Changing a Minibinder Against Bacterial Acireductone Dioxygenase

The target is bacterial acireductone dioxygenase: MKGSRVNLKDAFEKVTFLEDRTPEHSLSGEGEDAFATLSEYRDGGVFIAHYEGKSEWERHPGDELVHVLEGQTTIFLLNGDDETLISLSAGELVVVPENVWHRFDTPSGVKVMTVTPQPTEHSIERPDN

The starting binder: SKTVEELMEEVERTMEETGDLEEVKRITKEILEKVGDDEELKKKLNKLLNKVFKFFENEIPSI

Predicted starting complex, target first:
């Protein structure tokens, strides 16, 4: 909620750790408790997640801030036929550029916060150019 | 009981006729429990789920 303080430690205590996240299960309703919206922000929001596994491909209509608070994830940024890999550990962040397709691979677990413009476009399969 | 293919048809009908995302989620969970290791069905399912994502893009934030 805008204008109200959020304590991230407390917020993460309220979400569940999702194991074995897969792209396909994103639409099953399972694991939704691992994700929370903390506030509106412009045309999007401030989000957190606590999970292990693999996300589907996503892109957003503006830049996304990705900040890792605990654990590690690897983000794959799509550049034509190539992928750029960025490893993020606790205390690190990256800005995912507007309209760049990306996915996350999180083999052991991550607590992540994002500032993400919406709507998000999703793809199970690697998207075409 | 319904086949995976029949359940996938129900997902398409639900999108087109009602736009009920929660019903789509319930059916998708049943599909995932039944699809097993059939690679041809998995390919069909992935194409369907991409359509679902596009149809509901304003309702499904993800990170």
């Amino acid at each position: 909620m805008k204008g109200s303080r959020v304590n991230l430690k407390d917020a993460f205590e309220k979400v569940t750790f999702l194991e074995d996240r897969t792209p396909e299960h994103s639409l099953s309703g399972e694991g939704e408790d691992a994700f929370a919206t903390l506030s509106e922000y412009r045309d999007g929001g401030v989000f957190i997640a606590h999970y292990e596994g693999k996300s589907e491909w996503e892109r957003h209509p503006g830049d996304e801030l990705v900040h890792v608070l605990e654990g590690q994830t690897t983000i794959f940024l799509l550049n034509g036929d190539d992928e750029t890999l960025i490893s993020l550990s606790a205390g690190e962040l990256v800005v995912v550029p507007e309209n760049v397709w990306h996915r996350f691979d999180t083999p052991s677990g991550v607590k992540v916060m994002t500032v993400t413009p919406q709507p998000t476009e999703h793809s199970i399969e690697r998207p075409d150019n | 009981s319904k086949t995976v293919e029949e359940l996938m048809e129900e997902v398409e009908r639900t999108m087109e006729e009602t736009g009920d995302l929660e019903e789509v989620k319930r059916i998708t969970k049943e599909i995932l429990e039944k699809v097993g290791d059939d690679e041809e069905l998995k390919k069909k399912l992935n194409k369907l789920l991409n359509k679902v994502f596009k149809f509901f893009e304003n309702e499904i934030p993800s990170i």

All structures and outcomes here are computed, and none has been confirmed by experiment.

1. Let's talk about L49→I and K54→N in the binder. Together they are predicted to hurt binding badly, and the model can no longer place the binder reliably. In the starting design, L49 on helix 3 rests against target E24, L27 and I124, while K54 only grazes target E121. Isoleucine branches closer to the backbone and may fit that site poorly, though the two changes cannot be separated. The starting design remains the running best.

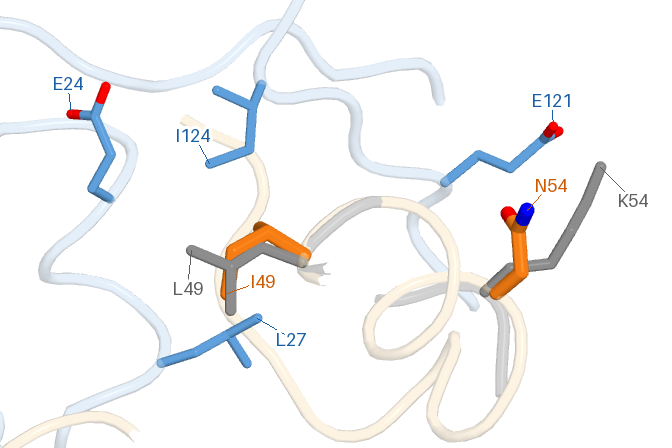
L49→I and K54→N, laid onto the earlier pose near target E24, L27, E121 and I124, with old side chains gray, new ones orange and target residues blue. Here and below, any dashes link polar atoms that lie close in one sampled model; only those that persist from model to model count as bonds in the text.

2. Were the binder to take on K29→L and S62→G, the predicted result would be an improvement in binding. On helix 2, L29 keeps the lysine's contact with target E30 and adds target S28. In the binder's tail, S62 gives up a hydrogen bond to target E58, and G62 instead bonds through its backbone to target Q118 and T120. Glycine's flexibility may allow this arrangement. Both changes enter the running best.

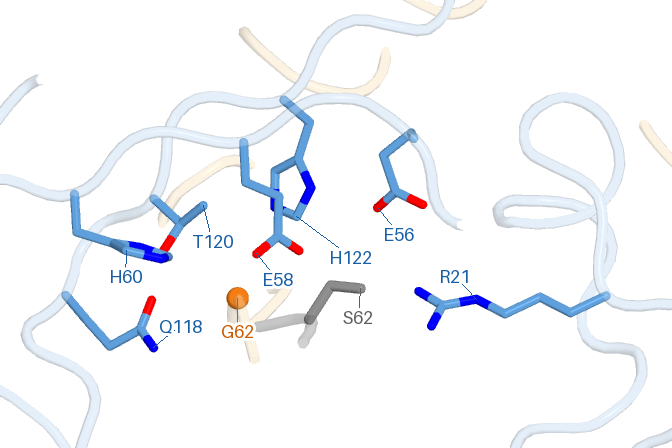
S62→G, with target E58, Q118 and T120.

3. Our calculations indicate that L49→F, N58→I and G62→Y strongly disfavor complex formation. F49 keeps the leucine's partners, and position 58 stays peripheral. Y62 trades the bonds to target Q118 and T120 for bonds to the backbone of target H25, G29, E30 and E32. Meanwhile binder I60 loses its backbone bond to target H122, and helix 2 sheds some contacts. The bulky ring may pull the tail out of place. The changes are dropped.

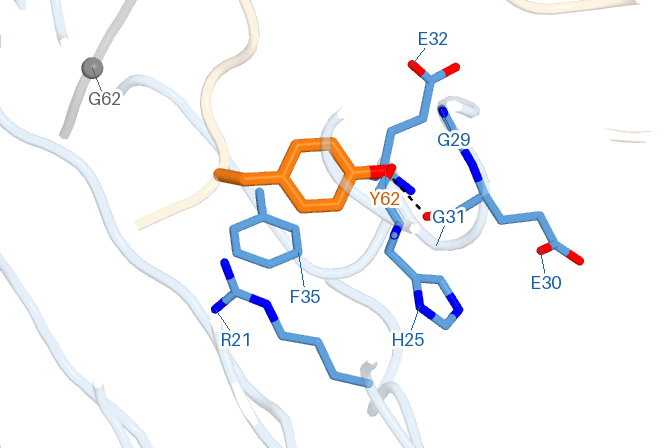
G62→Y, with the old binder laid onto the new pose near target H25, G29, E30, E32 and F35.

4. According to the prediction, L29→Y, K43→N and I63→S make the binder about equally good at holding the target. Y29 touches target S28 and E30 as leucine does, and position 43 still just brushes target E125. S63 loses the isoleucine's contacts with target F35 and T114, but retains target F47 and the backbone bond to target E58. That bond may matter more than side-chain size here. The running best stands.

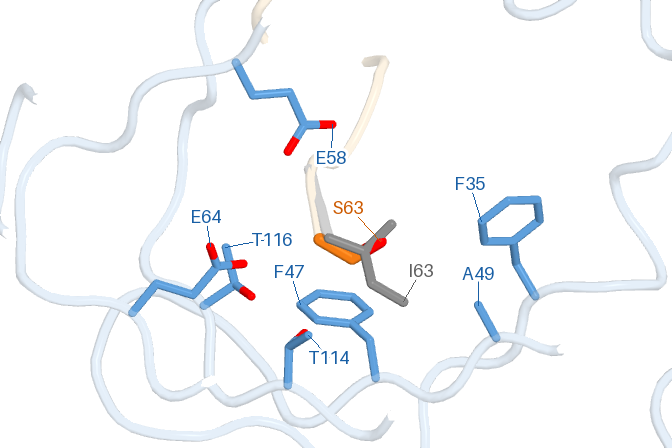
I63→S, with target F35, F47, E58 and T114.

5. Predicted affinity after L29→A, N50→S and I60→E is sharply reduced, and the binder's position becomes uncertain. Alanine offers less surface to target S28 and E30. Serine may be too short to reproduce the hydrogen bond from binder N50 to the backbone of target I124. Glutamate puts a charge where I60 lies against target H122. Any of these could contribute, and none is kept.

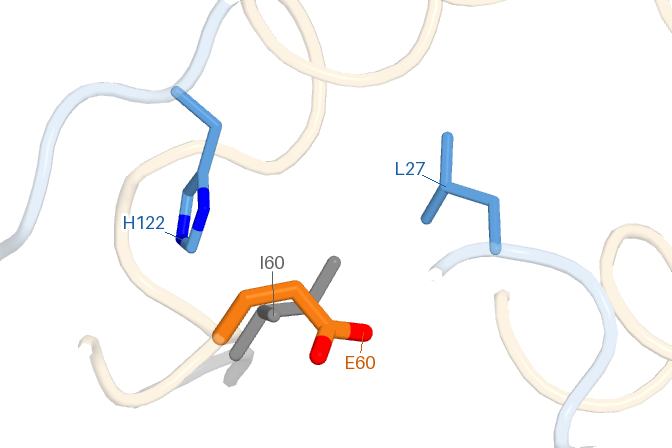
I60→E, with target L27 and H122.

6. Let's talk about T28→I, N46→H and E57→I. This combination is predicted to help binding. I28 lets go of target S28 but keeps target L27, a good nonpolar match. On helix 3, H46 retains the asparagine's contacts with target I124 and E125 and adds hydrogen bonds to target E24 and E125. I57 settles against target P119 and T120, which the glutamate hardly reaches. Each change is a plausible gain, and all three join the running best.

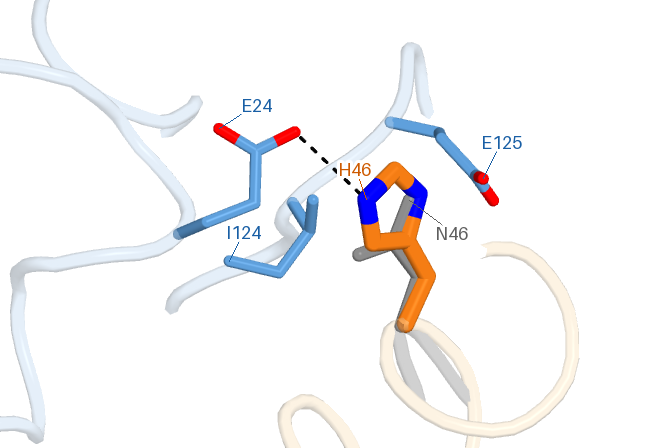
N46→H, with target E24, I124 and E125.

7. Were the binder to take on L32→S and N50→Q, the model predicts a large loss of binding. L32 on helix 2 leans on target E24 and H25, whereas the small, polar serine makes no lasting contact. Q50 keeps the bond to the backbone of target I124, adds one to that of H122 and touches target S123. The lost leucine surface may outweigh these additions, or the longer amide may shift helix 3, since binder H46 also loses some contact with target E125. Neither change is kept.

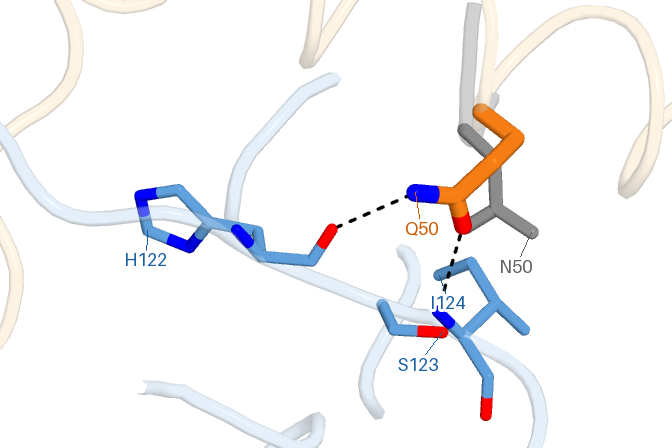
N50→Q, with target H122, S123 and I124.

8. Our calculations indicate that L49→K, V52→L and F53→Y weigh heavily against complex formation, leaving no dependable binding arrangement. All three original residues sit on helix 3 and touch target L27, and L49 and F53 also meet target I124. A charge, a larger side chain and a hydroxyl arriving together probably disturb this nonpolar cluster. Design 6 remains the running best.

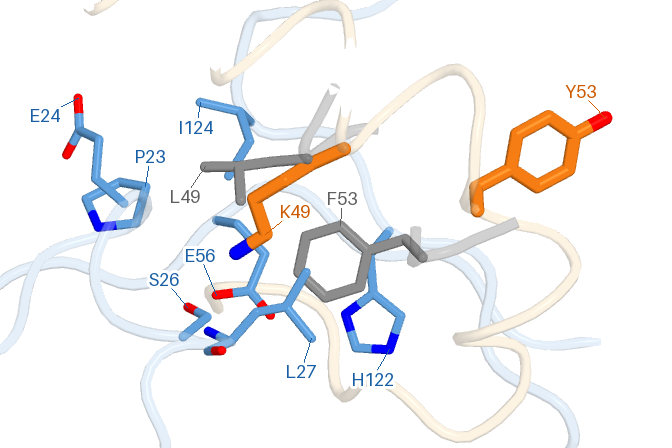
L49→K and F53→Y, laid onto the earlier pose near target E24, L27, E56, H122 and I124.

9. According to the prediction, I28→V, L32→M and I60→M make the binder much worse at holding the target. V28 still meets target L27, and M32 still meets target E24 and H25. M60 keeps its backbone bond to target H122 but no longer lies against that residue, and binder G62 loses its bond to target Q118. Other contacts appear, however, so the contacts do not readily explain so large a decline. The changes are discarded.

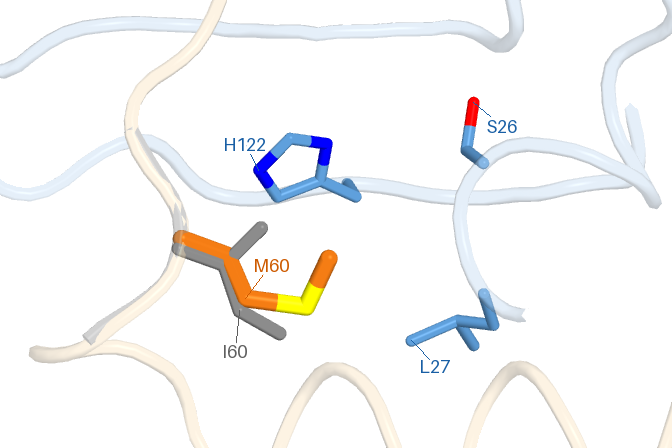
I60→M, with target S26, L27 and H122.

10. Modelled affinity after I28→K, L29→E and F53→Y is greatly reduced, with no trustworthy placement of the binder. Lysine replaces a nonpolar partner of target L27, and glutamate brings a negative charge near target E30. Tyrosine adds a hydroxyl to a ring that sits among target L27, E56, H122 and I124. Each is a possible liability, and the running best is unchanged.

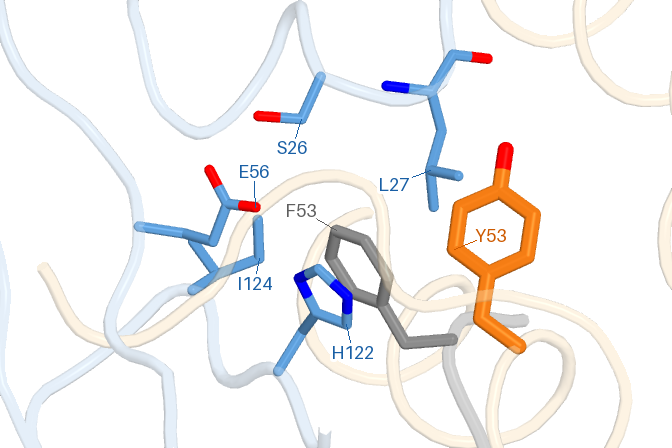
F53→Y, laid onto the earlier pose near target L27, E56, H122 and I124.

11. Let's talk about L49→F and I60→T. They are expected to hurt binding severely, and the model cannot settle on a complex. Phenylalanine may crowd the space that leucine fills among target E24, L27 and I124, although design 3 accommodates it with those contacts intact. Threonine offers less nonpolar surface to target L27 and H122 than isoleucine does. Neither change goes forward.

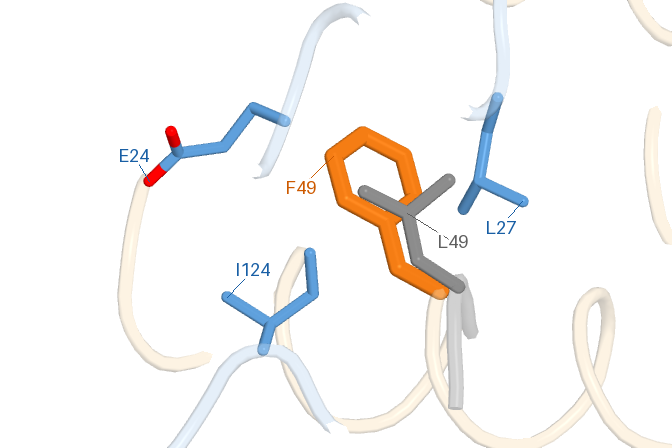
L49→F, with target E24, L27 and I124.

12. Were the binder to take on K25→A, F53→Y and I63→V, the computed result would be a steep loss of binding and an uncertain pose. K25 on helix 2 lies along target L27 and G29 and forms a salt bridge with target E32, which alanine cannot do. Valine trims the side chain touching target F35 and F47, but design 4 tolerates serine there, so the other two changes seem likelier causes. All are set aside.

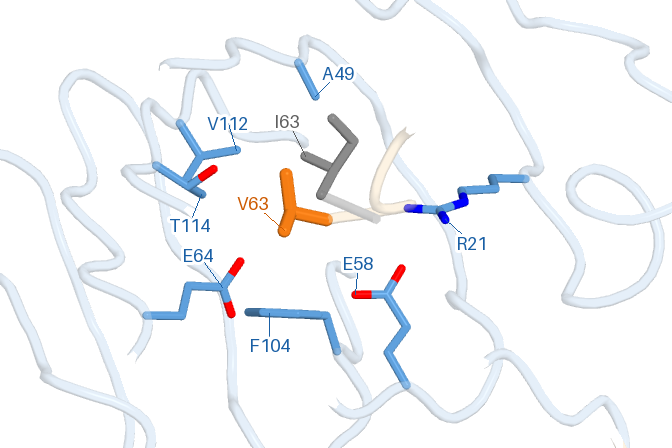
I63→V, with target A49, E58, F104 and T114.

13. Our calculations indicate that I28→V, L29→V and N50→T strongly disfavor the complex, whose geometry becomes unreliable. The valines shorten the side chains facing target L27, S28 and E30. Threonine lacks the amide with which N50 reaches the backbone of target I124. All three new residues also branch near the backbone, which helices generally accommodate poorly. The running best stays as it is.

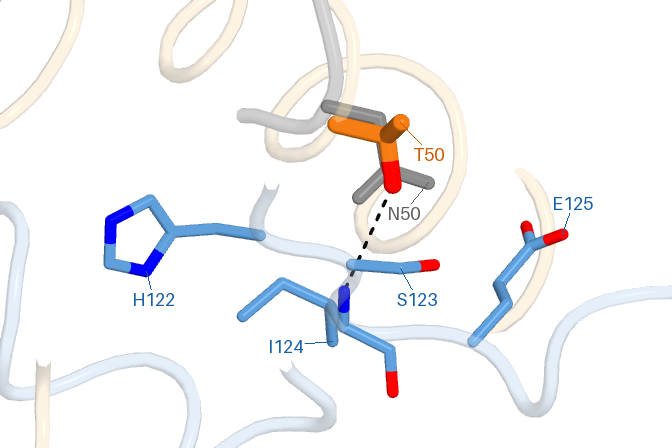
N50→T, with target H122, S123, I124 and E125.

14. According to the prediction, L49→Y and F53→L make the binder far worse at holding the target, and no convincing pose emerges. These changes move the aromatic ring one turn along helix 3. Both original residues contact target L27 and I124, and F53 also reaches target E56 and H122. The outcome suggests that this surface needs particular shapes in particular places. The pair is not retained.

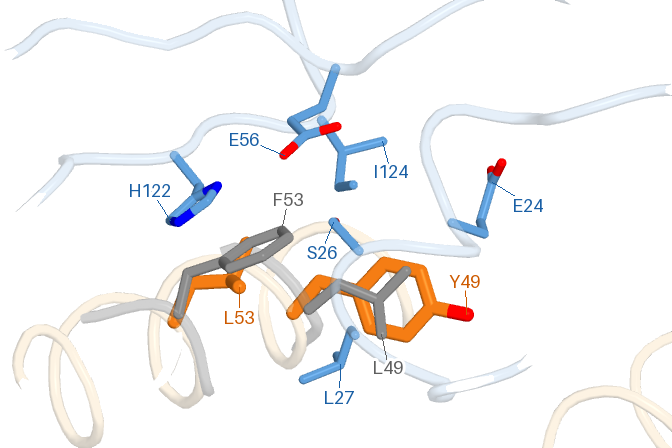
F53→L and L49→Y, with target E24, L27, E56, H122 and I124.

15. Predicted affinity after L29→K, K54→E and P61→K is improved. The restored K29 gives up target S28 but stays beside target E30, where positive charge is plausibly welcome. Position 54 has no persistent target contact before or after. K61 meets target Q118, whereas proline meets target F47. Binder I60 no longer lies against target H122, and G62 loses its bond to target T120, so the contacts alone do not account for the gain. All three changes pass into the running best.

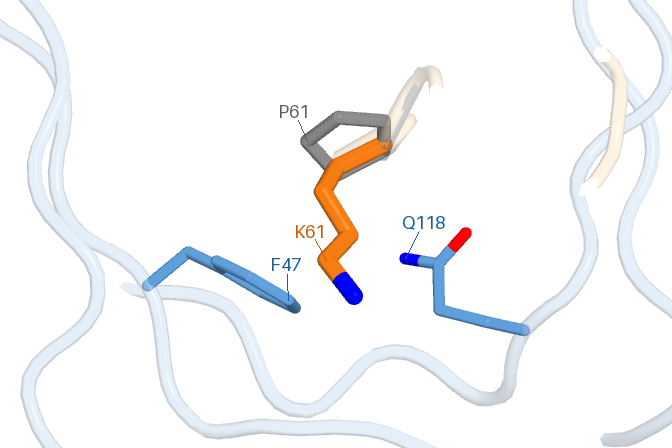
P61→K, with target F47 and Q118.

16. Let's talk about K25→R and I28→M. They are predicted to hurt binding greatly, leaving the binder without a well-defined position. Arginine preserves the charge that pairs with target E32, and methionine remains a nonpolar partner for target L27. Both alter length and shape, which may be enough to spoil the fit against this target loop. Neither is adopted.

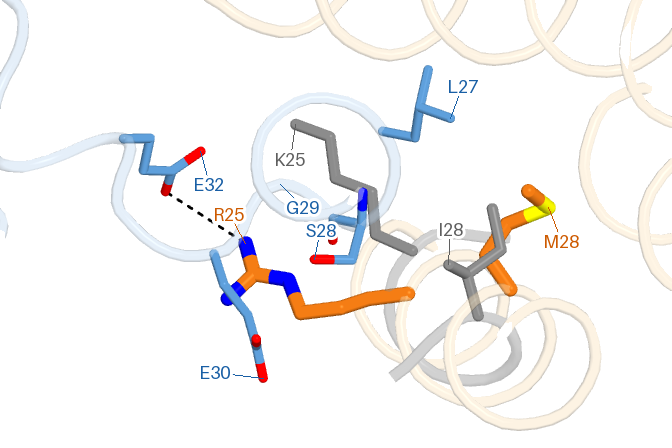
K25→R and I28→M, with target L27, S28, G29 and E32.

17. Were the binder to take on K25→E and N58→M, the predicted result would be a large loss of binding. E25 still lies along target L27 and G29 and adds S28, but the salt bridge with target E32 gives way to neighboring negative charges. M58 makes fuller contact with target P119 than asparagine does, while binder G62 loses its bond to target Q118. Repulsion is a likely contributor, and both changes are dropped.

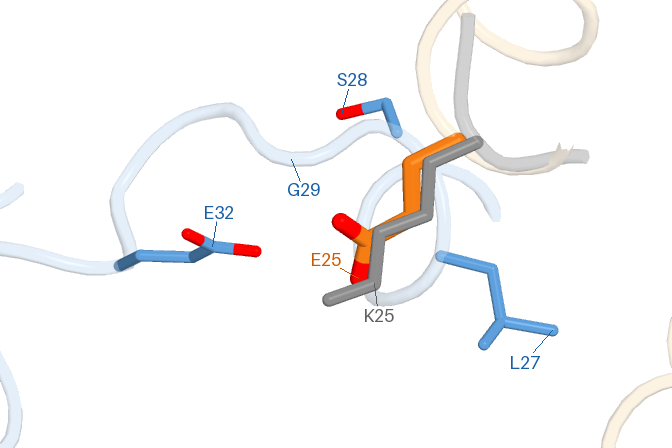
K25→E, with target L27, S28, G29 and E32.

The best overall is design 15, which has a confidently modelled interface and is predicted to bind far better than the start. It carries T28→I, N46→H, K54→E, E57→I, P61→K and S62→G.

Its sequence: SKTVEELMEEVERTMEETGDLEEVKRIIKEILEKVGDDEELKKKLHKLLNKVFEFFINEIKGI

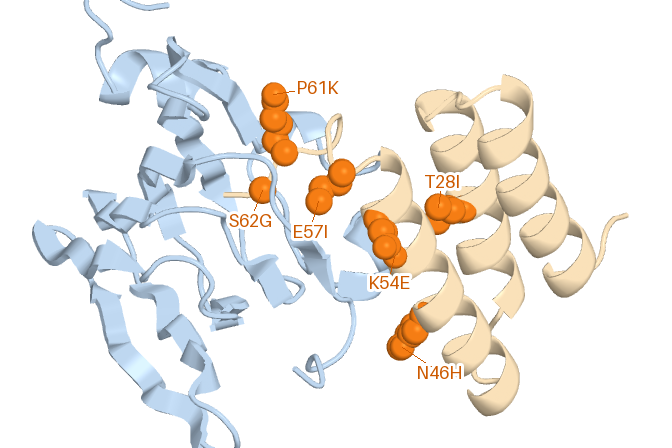
The final complex, with the target pale blue, the binder pale orange and side chains that differ from the start as orange spheres.

The predictions favor a closely fitted nonpolar surface around target L27 and I124, supplied by binder I28, L49, V52 and F53, with L32 against target E24 and H25. Around this core they favor partners for the target's glutamates: binder K25 for E32, K29 near E30, and H46 bonding to E24 and E125. Binder N50 supplies a short amide for the backbone of target I124. In the tail, they favor nonpolar I57 against target P119, K61 and a flexible G62 at target Q118, and a backbone bond from position 63 to target E58.

Binder positions 29 and 63 tolerate some variety. By contrast, every design that replaces K25, L32, L49, N50, F53 or I60 is predicted to bind much worse, even when the replacement is conservative. Because changes always come in groups, these are patterns rather than isolated effects. The predictions argue for preserving those side chains, and for avoiding charge in the nonpolar core, acidic residues facing target E30 or E32, and bulk at binder position 62.